# Reading an antibody interface with a conjugal transfer protein

The target, a conjugal transfer protein (or one domain of it) from an Anaerolineae bacterium: MYSTKCSSCSQPITLKTEEIREAVAEAEAQNFTHYQMPCPKCRRPVKIPVKLLKLKLPRQTSEPASEPGSESK

The starting antibody Fv: VH: QVQLVQSGAEVVKPGASVKVSCKASGYTSSYHIIHWVRQAPGQGLEWIGSIFLYYDGANYAQKFQGRATLTVDTSISTAYMELSRLRSDDTAVYYCTRPYNVSGYFMAVWGKGTTVTVSS VL: DIVMTQTPLSLSVTPGQPASISCKSSQSLVDDDGYYYFSWYLQKPGQSPQSLIYKVSDRASGVPDRFSGSGSGTDFTLKISRVEAEDVGVYYCGQEVTLTGTFGSGTKVEIK

The target site spans a helix bearing Glu19, Glu22 and Glu26, a largely nonpolar stretch around Phe32, Met37, Pro38 and Pro40, and a basic patch of Arg43, Arg44 and Lys47.

Antibody residues are marked heavy or light and numbered sequentially along each chain; unmarked residues are the target's. All structures and outcomes here are computed, not measured.

## The heavy-chain aromatics

Problem: Does heavy R98L/Y100D/N101Q with light D32T leave the target bound more firmly than the starting design does?

Solution: No, far less firmly, by prediction. In CDR-H3, heavy Tyr100 originally lies against Glu26, Gln30 and Phe32, while light Asp32 pairs with Arg44. The variant cannot be placed reliably, but an acid near Glu26 and a lost salt bridge are plausible costs.

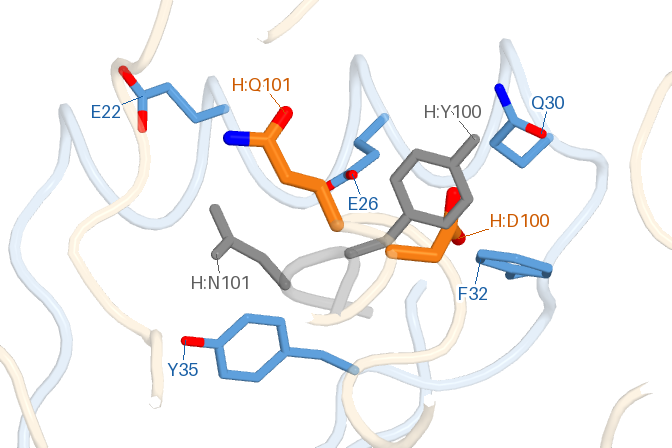
Heavy Y100D/N101Q overlaid on the earlier pose near Glu26, Phe32 and Tyr35, with old side chains gray, new ones orange and target residues blue. Here and below, any dashes link polar atoms that lie close in one sampled model; a bond that most other predictions lack is treated as absent in the text.

Problem: Does heavy F52S/Y105N favour or disfavour binding?

Solution: It disfavours predicted binding. Heavy Phe52 in CDR-H2 and heavy Tyr105 in CDR-H3 both meet Pro38. Aromatic rings suit proline, and small polar replacements probably cover it poorly, though their placement is uncertain.

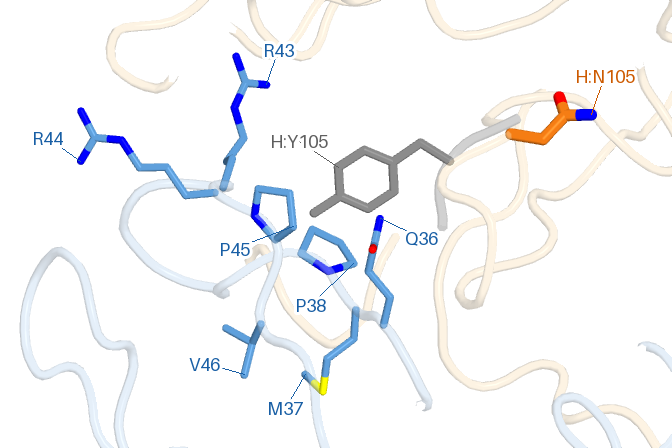
Heavy Y105N beside Met37, Pro38 and Pro45.

Problem: Does heavy S29I/Y31N/F52E/Y105R make the antibody bind better?

Solution: No, it is predicted to bind worse. Three rings around Met37, Pro38 and Pro40 disappear, along with the hydroxyl of heavy Ser29, which bonds to Glu19. Without a dependable pose, lost packing is only a likely explanation.

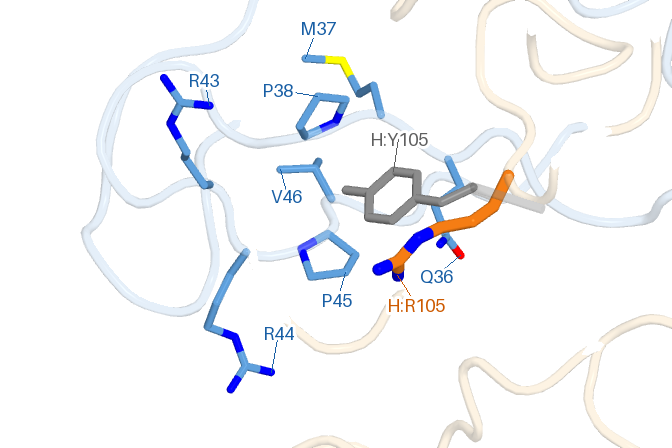
Heavy Y105R overlaid on the earlier pose near Met37, Pro38 and Arg43.

Problem: Does the heavy Y31R/Y54N/Y100L/G104H variant hold on more tightly?

Solution: Seemingly not; its modelled grip loosens. Each heavy CDR gives up a tyrosine, two touching Pro40 and one Phe32. Their replacements may fit these surfaces less well, but no trustworthy arrangement emerges.

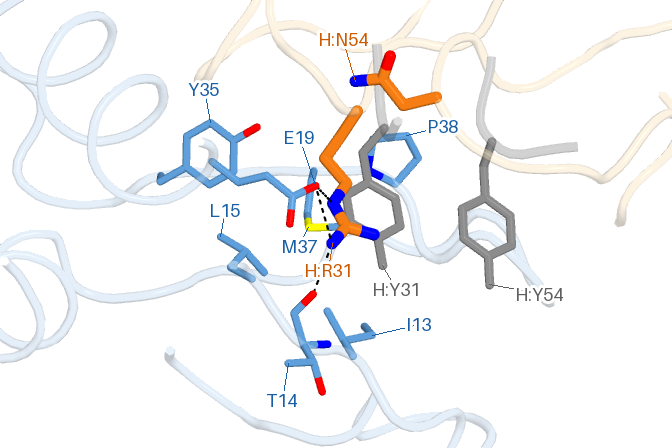
Heavy Y31R/Y54N near Thr14, Leu15, Glu19 and Met37.

Problem: What do you think: does heavy I33F/Y100E leave the target more firmly bound?

Solution: No, predicted binding is far weaker, and the pose is unresolved. Heavy Ile33 in CDR-H1 rests on Pro38, where a ring might crowd it. Glutamate at heavy 100 could also repel Glu26.

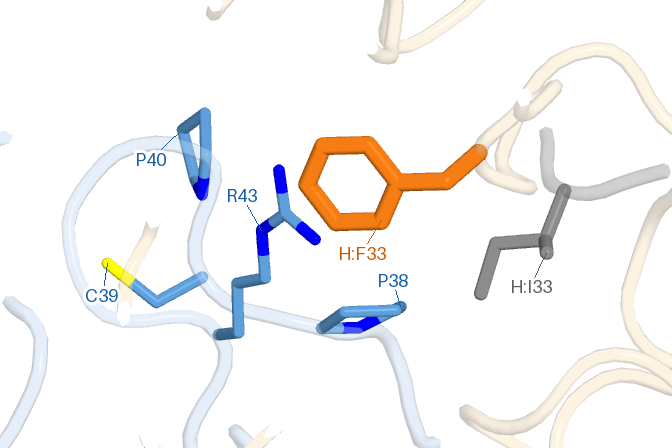
Heavy I33F beside Pro38 and Pro40.

## The basic patch and neighbouring loops

Problem: Is binding favoured by heavy Y55R/S103Q/Y105S with light D33N?

Solution: It is predicted to be disfavoured. The mutations remove the heavy Tyr55 ring from Pro40, the heavy Tyr105 ring from Pro38, and the charge pairing light Asp33 with Lys47. Any could matter; the new contacts cannot be established.

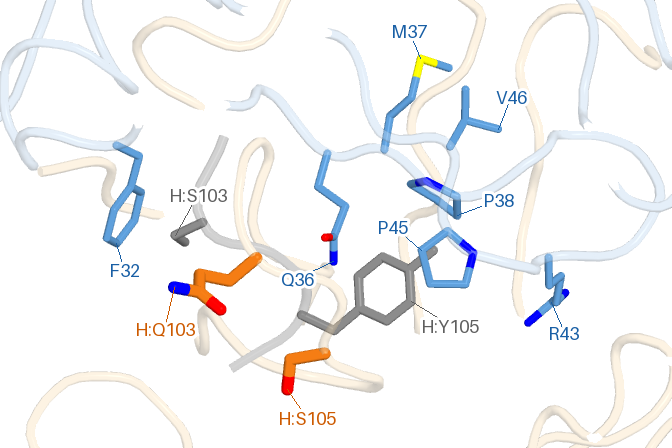
Heavy S103Q/Y105S near Phe32, Gln36 and Pro38.

Problem: Does heavy G57M/A58P/P99T with light Y35D improve binding?

Solution: Yes, predicted binding rises greatly, making this the best design so far and the base for what follows. In CDR-L1, light Asp35 forms a salt bridge with Lys47, where tyrosine merely leaned. In CDR-H2, heavy Met57 lies along Arg43, which glycine scarcely reached. Heavy Pro58 and heavy Thr99 make no lasting contact but may shape their loops. No single mutation can claim the gain.

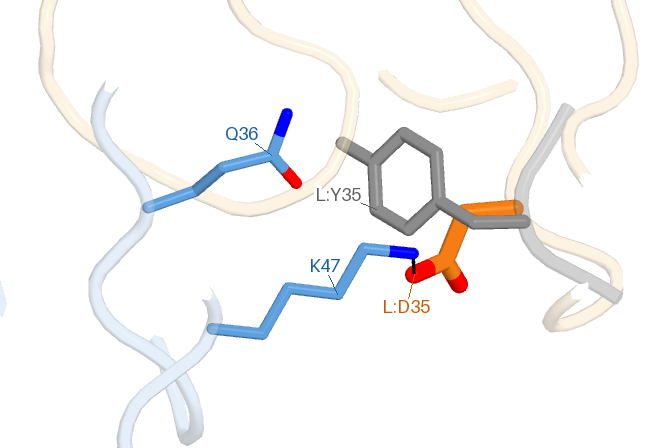
Light Y35D beside Gln36 and Lys47.

Problem: Does heavy V102L/S103R with light Y54S/L99F grip more tightly?

Solution: Seemingly not; the computed grip loosens sharply. Light Tyr54, a framework residue, loses its contact with Phe32 on becoming serine. Light Phe99 in CDR-L3 reaches Met37 and Pro45 but leaves Arg43. The pose shifts and hydrogen bonds to Glu19 and target Tyr35 vanish, perhaps because the added bulk displaces the antibody.

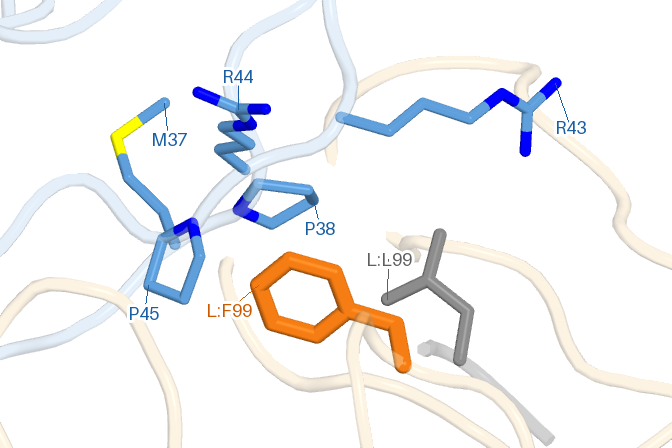
Light L99F near Met37, Pro38 and Pro45.

## Around target Phe32 and Tyr35

Problem: Would heavy Y55G/Y100F/V102W with light D35E bind more firmly than the best design so far?

Solution: No, much less firmly in the model. Light Glu35 keeps the Lys47 bridge, and heavy Trp102 trades Phe32 for target Tyr35 and a backbone bond to Gln36. However, heavy Gly55 abandons Pro40 and heavy Phe100 loses Glu26, which may outweigh the new contacts.

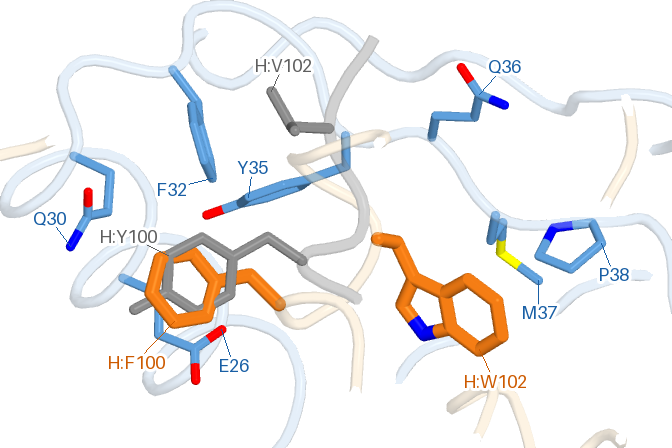
Heavy Y100F/V102W near Glu26, Phe32 and Tyr35, with the old binder overlaid on the new pose.

Problem: Does heavy I33D/S103D help or hinder binding?

Solution: It strongly hinders predicted binding. Heavy Asp33 only grazes Pro38, which isoleucine covered, and heavy Asp103 finds no salt bridge. Drawing unpaired charges out of water is probably costly. Hydrogen bonds to Arg43 and target Tyr35 also go.

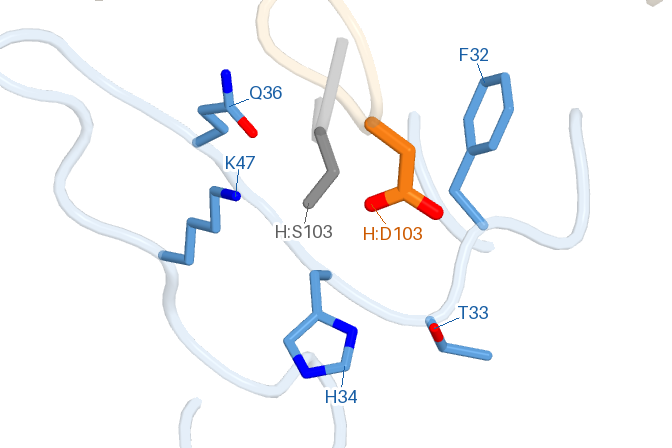
Heavy S103D near Phe32, His34 and Gln36.

Problem: Does heavy Y31L/V102A/Y105N with light D35Y bind better?

Solution: No, predicted binding stays about the same, and the variant is set aside. Light Tyr35 forfeits the Lys47 bridge, and heavy Asn105 withdraws from Met37 and Pro38. New contacts may compensate: heavy Leu31 reaches target Tyr35, and heavy Ala102 meets Ala27 while keeping Phe32. Neither that bridge nor heavy Tyr105 appears indispensable.

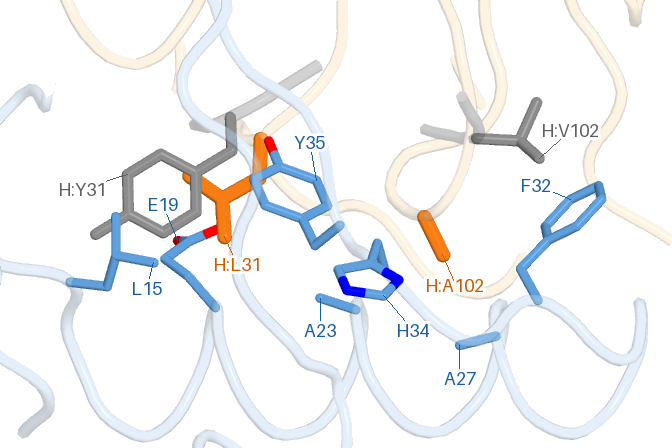
Heavy Y31L/V102A near Glu19, Ala27, Phe32 and Tyr35, with the old binder overlaid on the new pose.

## CDR-H2 and the acidic helix

Problem: Does the heavy F52D/Y54K variant hold the target more tightly?

Solution: Seemingly yes; predicted binding improves, and both mutations join the best design so far. Where tyrosine touched Pro40, heavy Lys54 forms a salt bridge with Glu19, bonds to the Thr14 backbone and lies against Met37. CDR-H1 also gains hydrogen bonds to Glu22. These gains plausibly repay the proline packing lost with heavy Asp52.

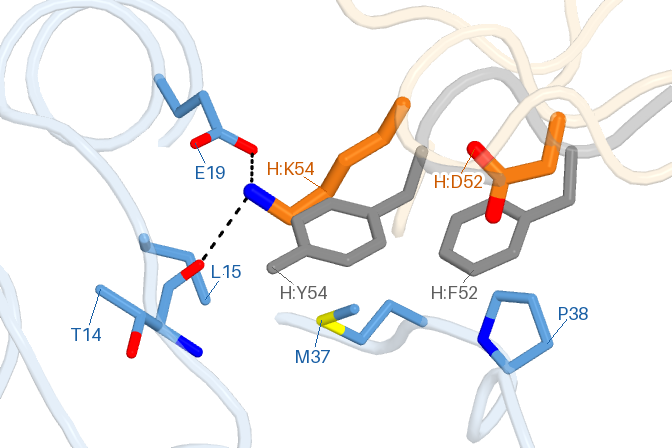
Heavy F52D/Y54K near Thr14, Glu19, Met37 and Pro38, with the old binder overlaid on the new pose.

Problem: Would you expect firmer binding from heavy Y27S/H32Y/D52I/Y55T?

Solution: The prediction is weaker binding. Heavy Ile52 regains Pro38 and heavy Ser27 bonds to Glu22, but heavy Tyr32 loses histidine's bond to that glutamate, and heavy Thr55 misses Met37. Heavy Lys54 also loses its packing and Thr14 bond, suggesting that local gains come at a neighbour's expense.

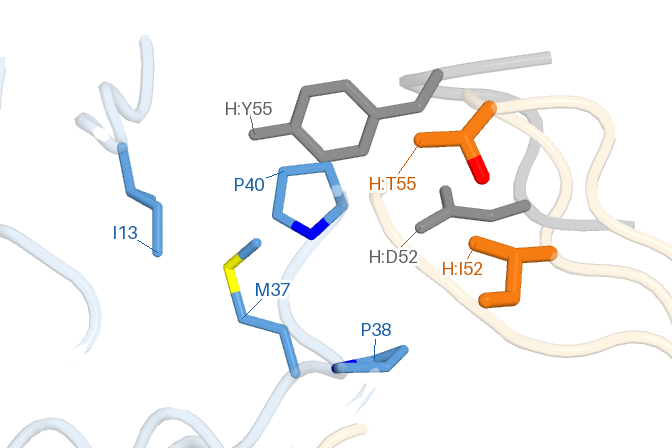
Heavy D52I/Y55T beside Met37, Pro38 and Pro40.

## The central strand and its flanks

Problem: How does heavy I33W/V102N/Y105N with light Y37Q affect binding?

Solution: It greatly disfavours modelled binding. Heavy Tyr105 and light Tyr37 both hydrogen-bond to Gln36, and their shorter replacements do not. Heavy Trp33 spreads across Gln36 to Pro38, yet the pose moves and CDR-H1 sheds contacts with Glu22, possibly to accommodate the large ring.

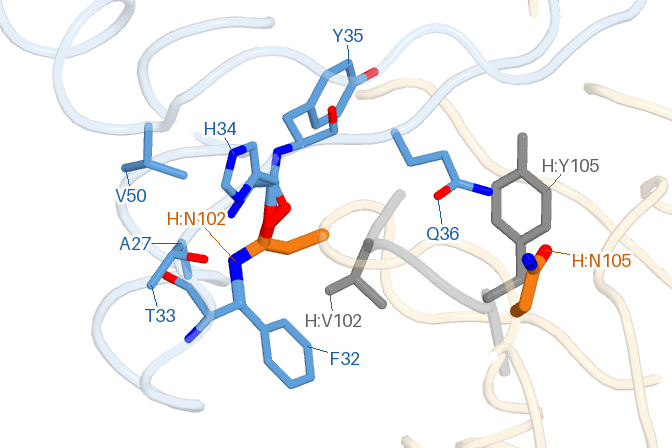
Heavy V102N/Y105N near Phe32, His34 and Gln36.

Problem: Does heavy M57R/N59D with light D33H/S61L make a better binder?

Solution: No, computed binding falls. Heavy Asp59 gains a salt bridge to Arg43, but heavy Arg57 puts positive charge beside that same residue. Light His33 loses aspartate's bridge to Lys47. These charge penalties may exceed the gains, including light Leu61 meeting Gln30.

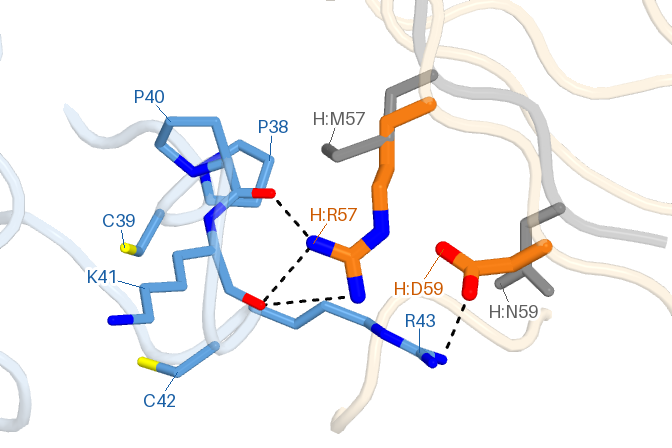
Heavy M57R/N59D beside Pro40 and Arg43.

Problem: Does heavy V102L with light L99M tighten the grip?

Solution: Seemingly not; the predicted grip is far looser. Light Met99 retains Pro38, and heavy Leu102 extends beyond Phe32 to Glu26, Ala27, His34 and target Tyr35. These local contacts do not explain the drop. Losses at Glu22, including its salt bridge with heavy Arg98, may contribute.

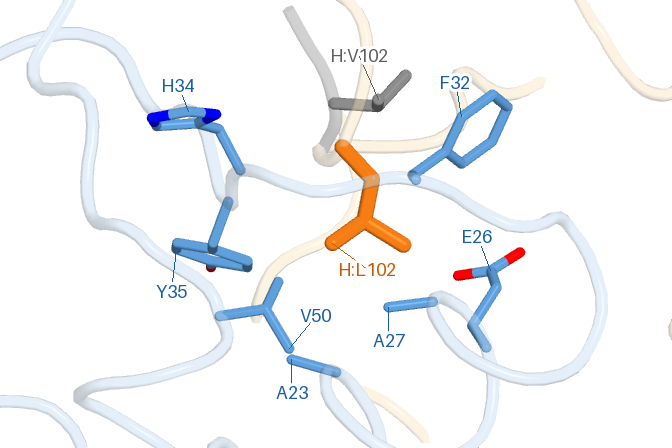
Heavy V102L among Glu26, Ala27, Phe32 and Tyr35.

## The whole interface

The best design overall carries heavy F52D/Y54K/G57M/A58P/P99T and light Y35D. It is predicted to bind far better than the start, with a confidently modelled interface.

Its sequence: VH: QVQLVQSGAEVVKPGASVKVSCKASGYTSSYHIIHWVRQAPGQGLEWIGSIDLKYDMPNYAQKFQGRATLTVDTSISTAYMELSRLRSDDTAVYYCTRTYNVSGYFMAVWGKGTTVTVSS VL: DIVMTQTPLSLSVTPGQPASISCKSSQSLVDDDGDYYFSWYLQKPGQSPQSLIYKVSDRASGVPDRFSGSGSGTDFTLKISRVEAEDVGVYYCGQEVTLTGTFGSGTKVEIK

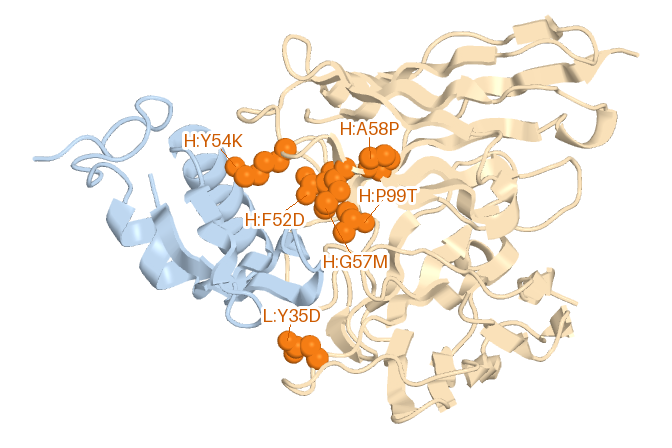
The final complex, with the target pale blue, the binder pale orange and side chains that differ from the start as orange spheres.

What does this target want? The predictions favour complementary charges at both ends of the site: heavy Lys54 for Glu19, heavy Arg98 for Glu22 and Glu26, and aspartates at light 31, 33 and 35 for Lys47. Between them, they favour rings at heavy 100 and light 54 against Phe32, tyrosines at heavy 105 and light 37 beside Gln36, and heavy Tyr55 and heavy Met57 over Pro40.

Because mutations always come in groups, the cautions are inferences. Keep heavy 102 small and nonpolar, and retain isoleucine at heavy 33. Avoid acids at heavy 100, positive charge beside Arg43, and bulk that gains local contact while pulling the heavy chain off Glu22.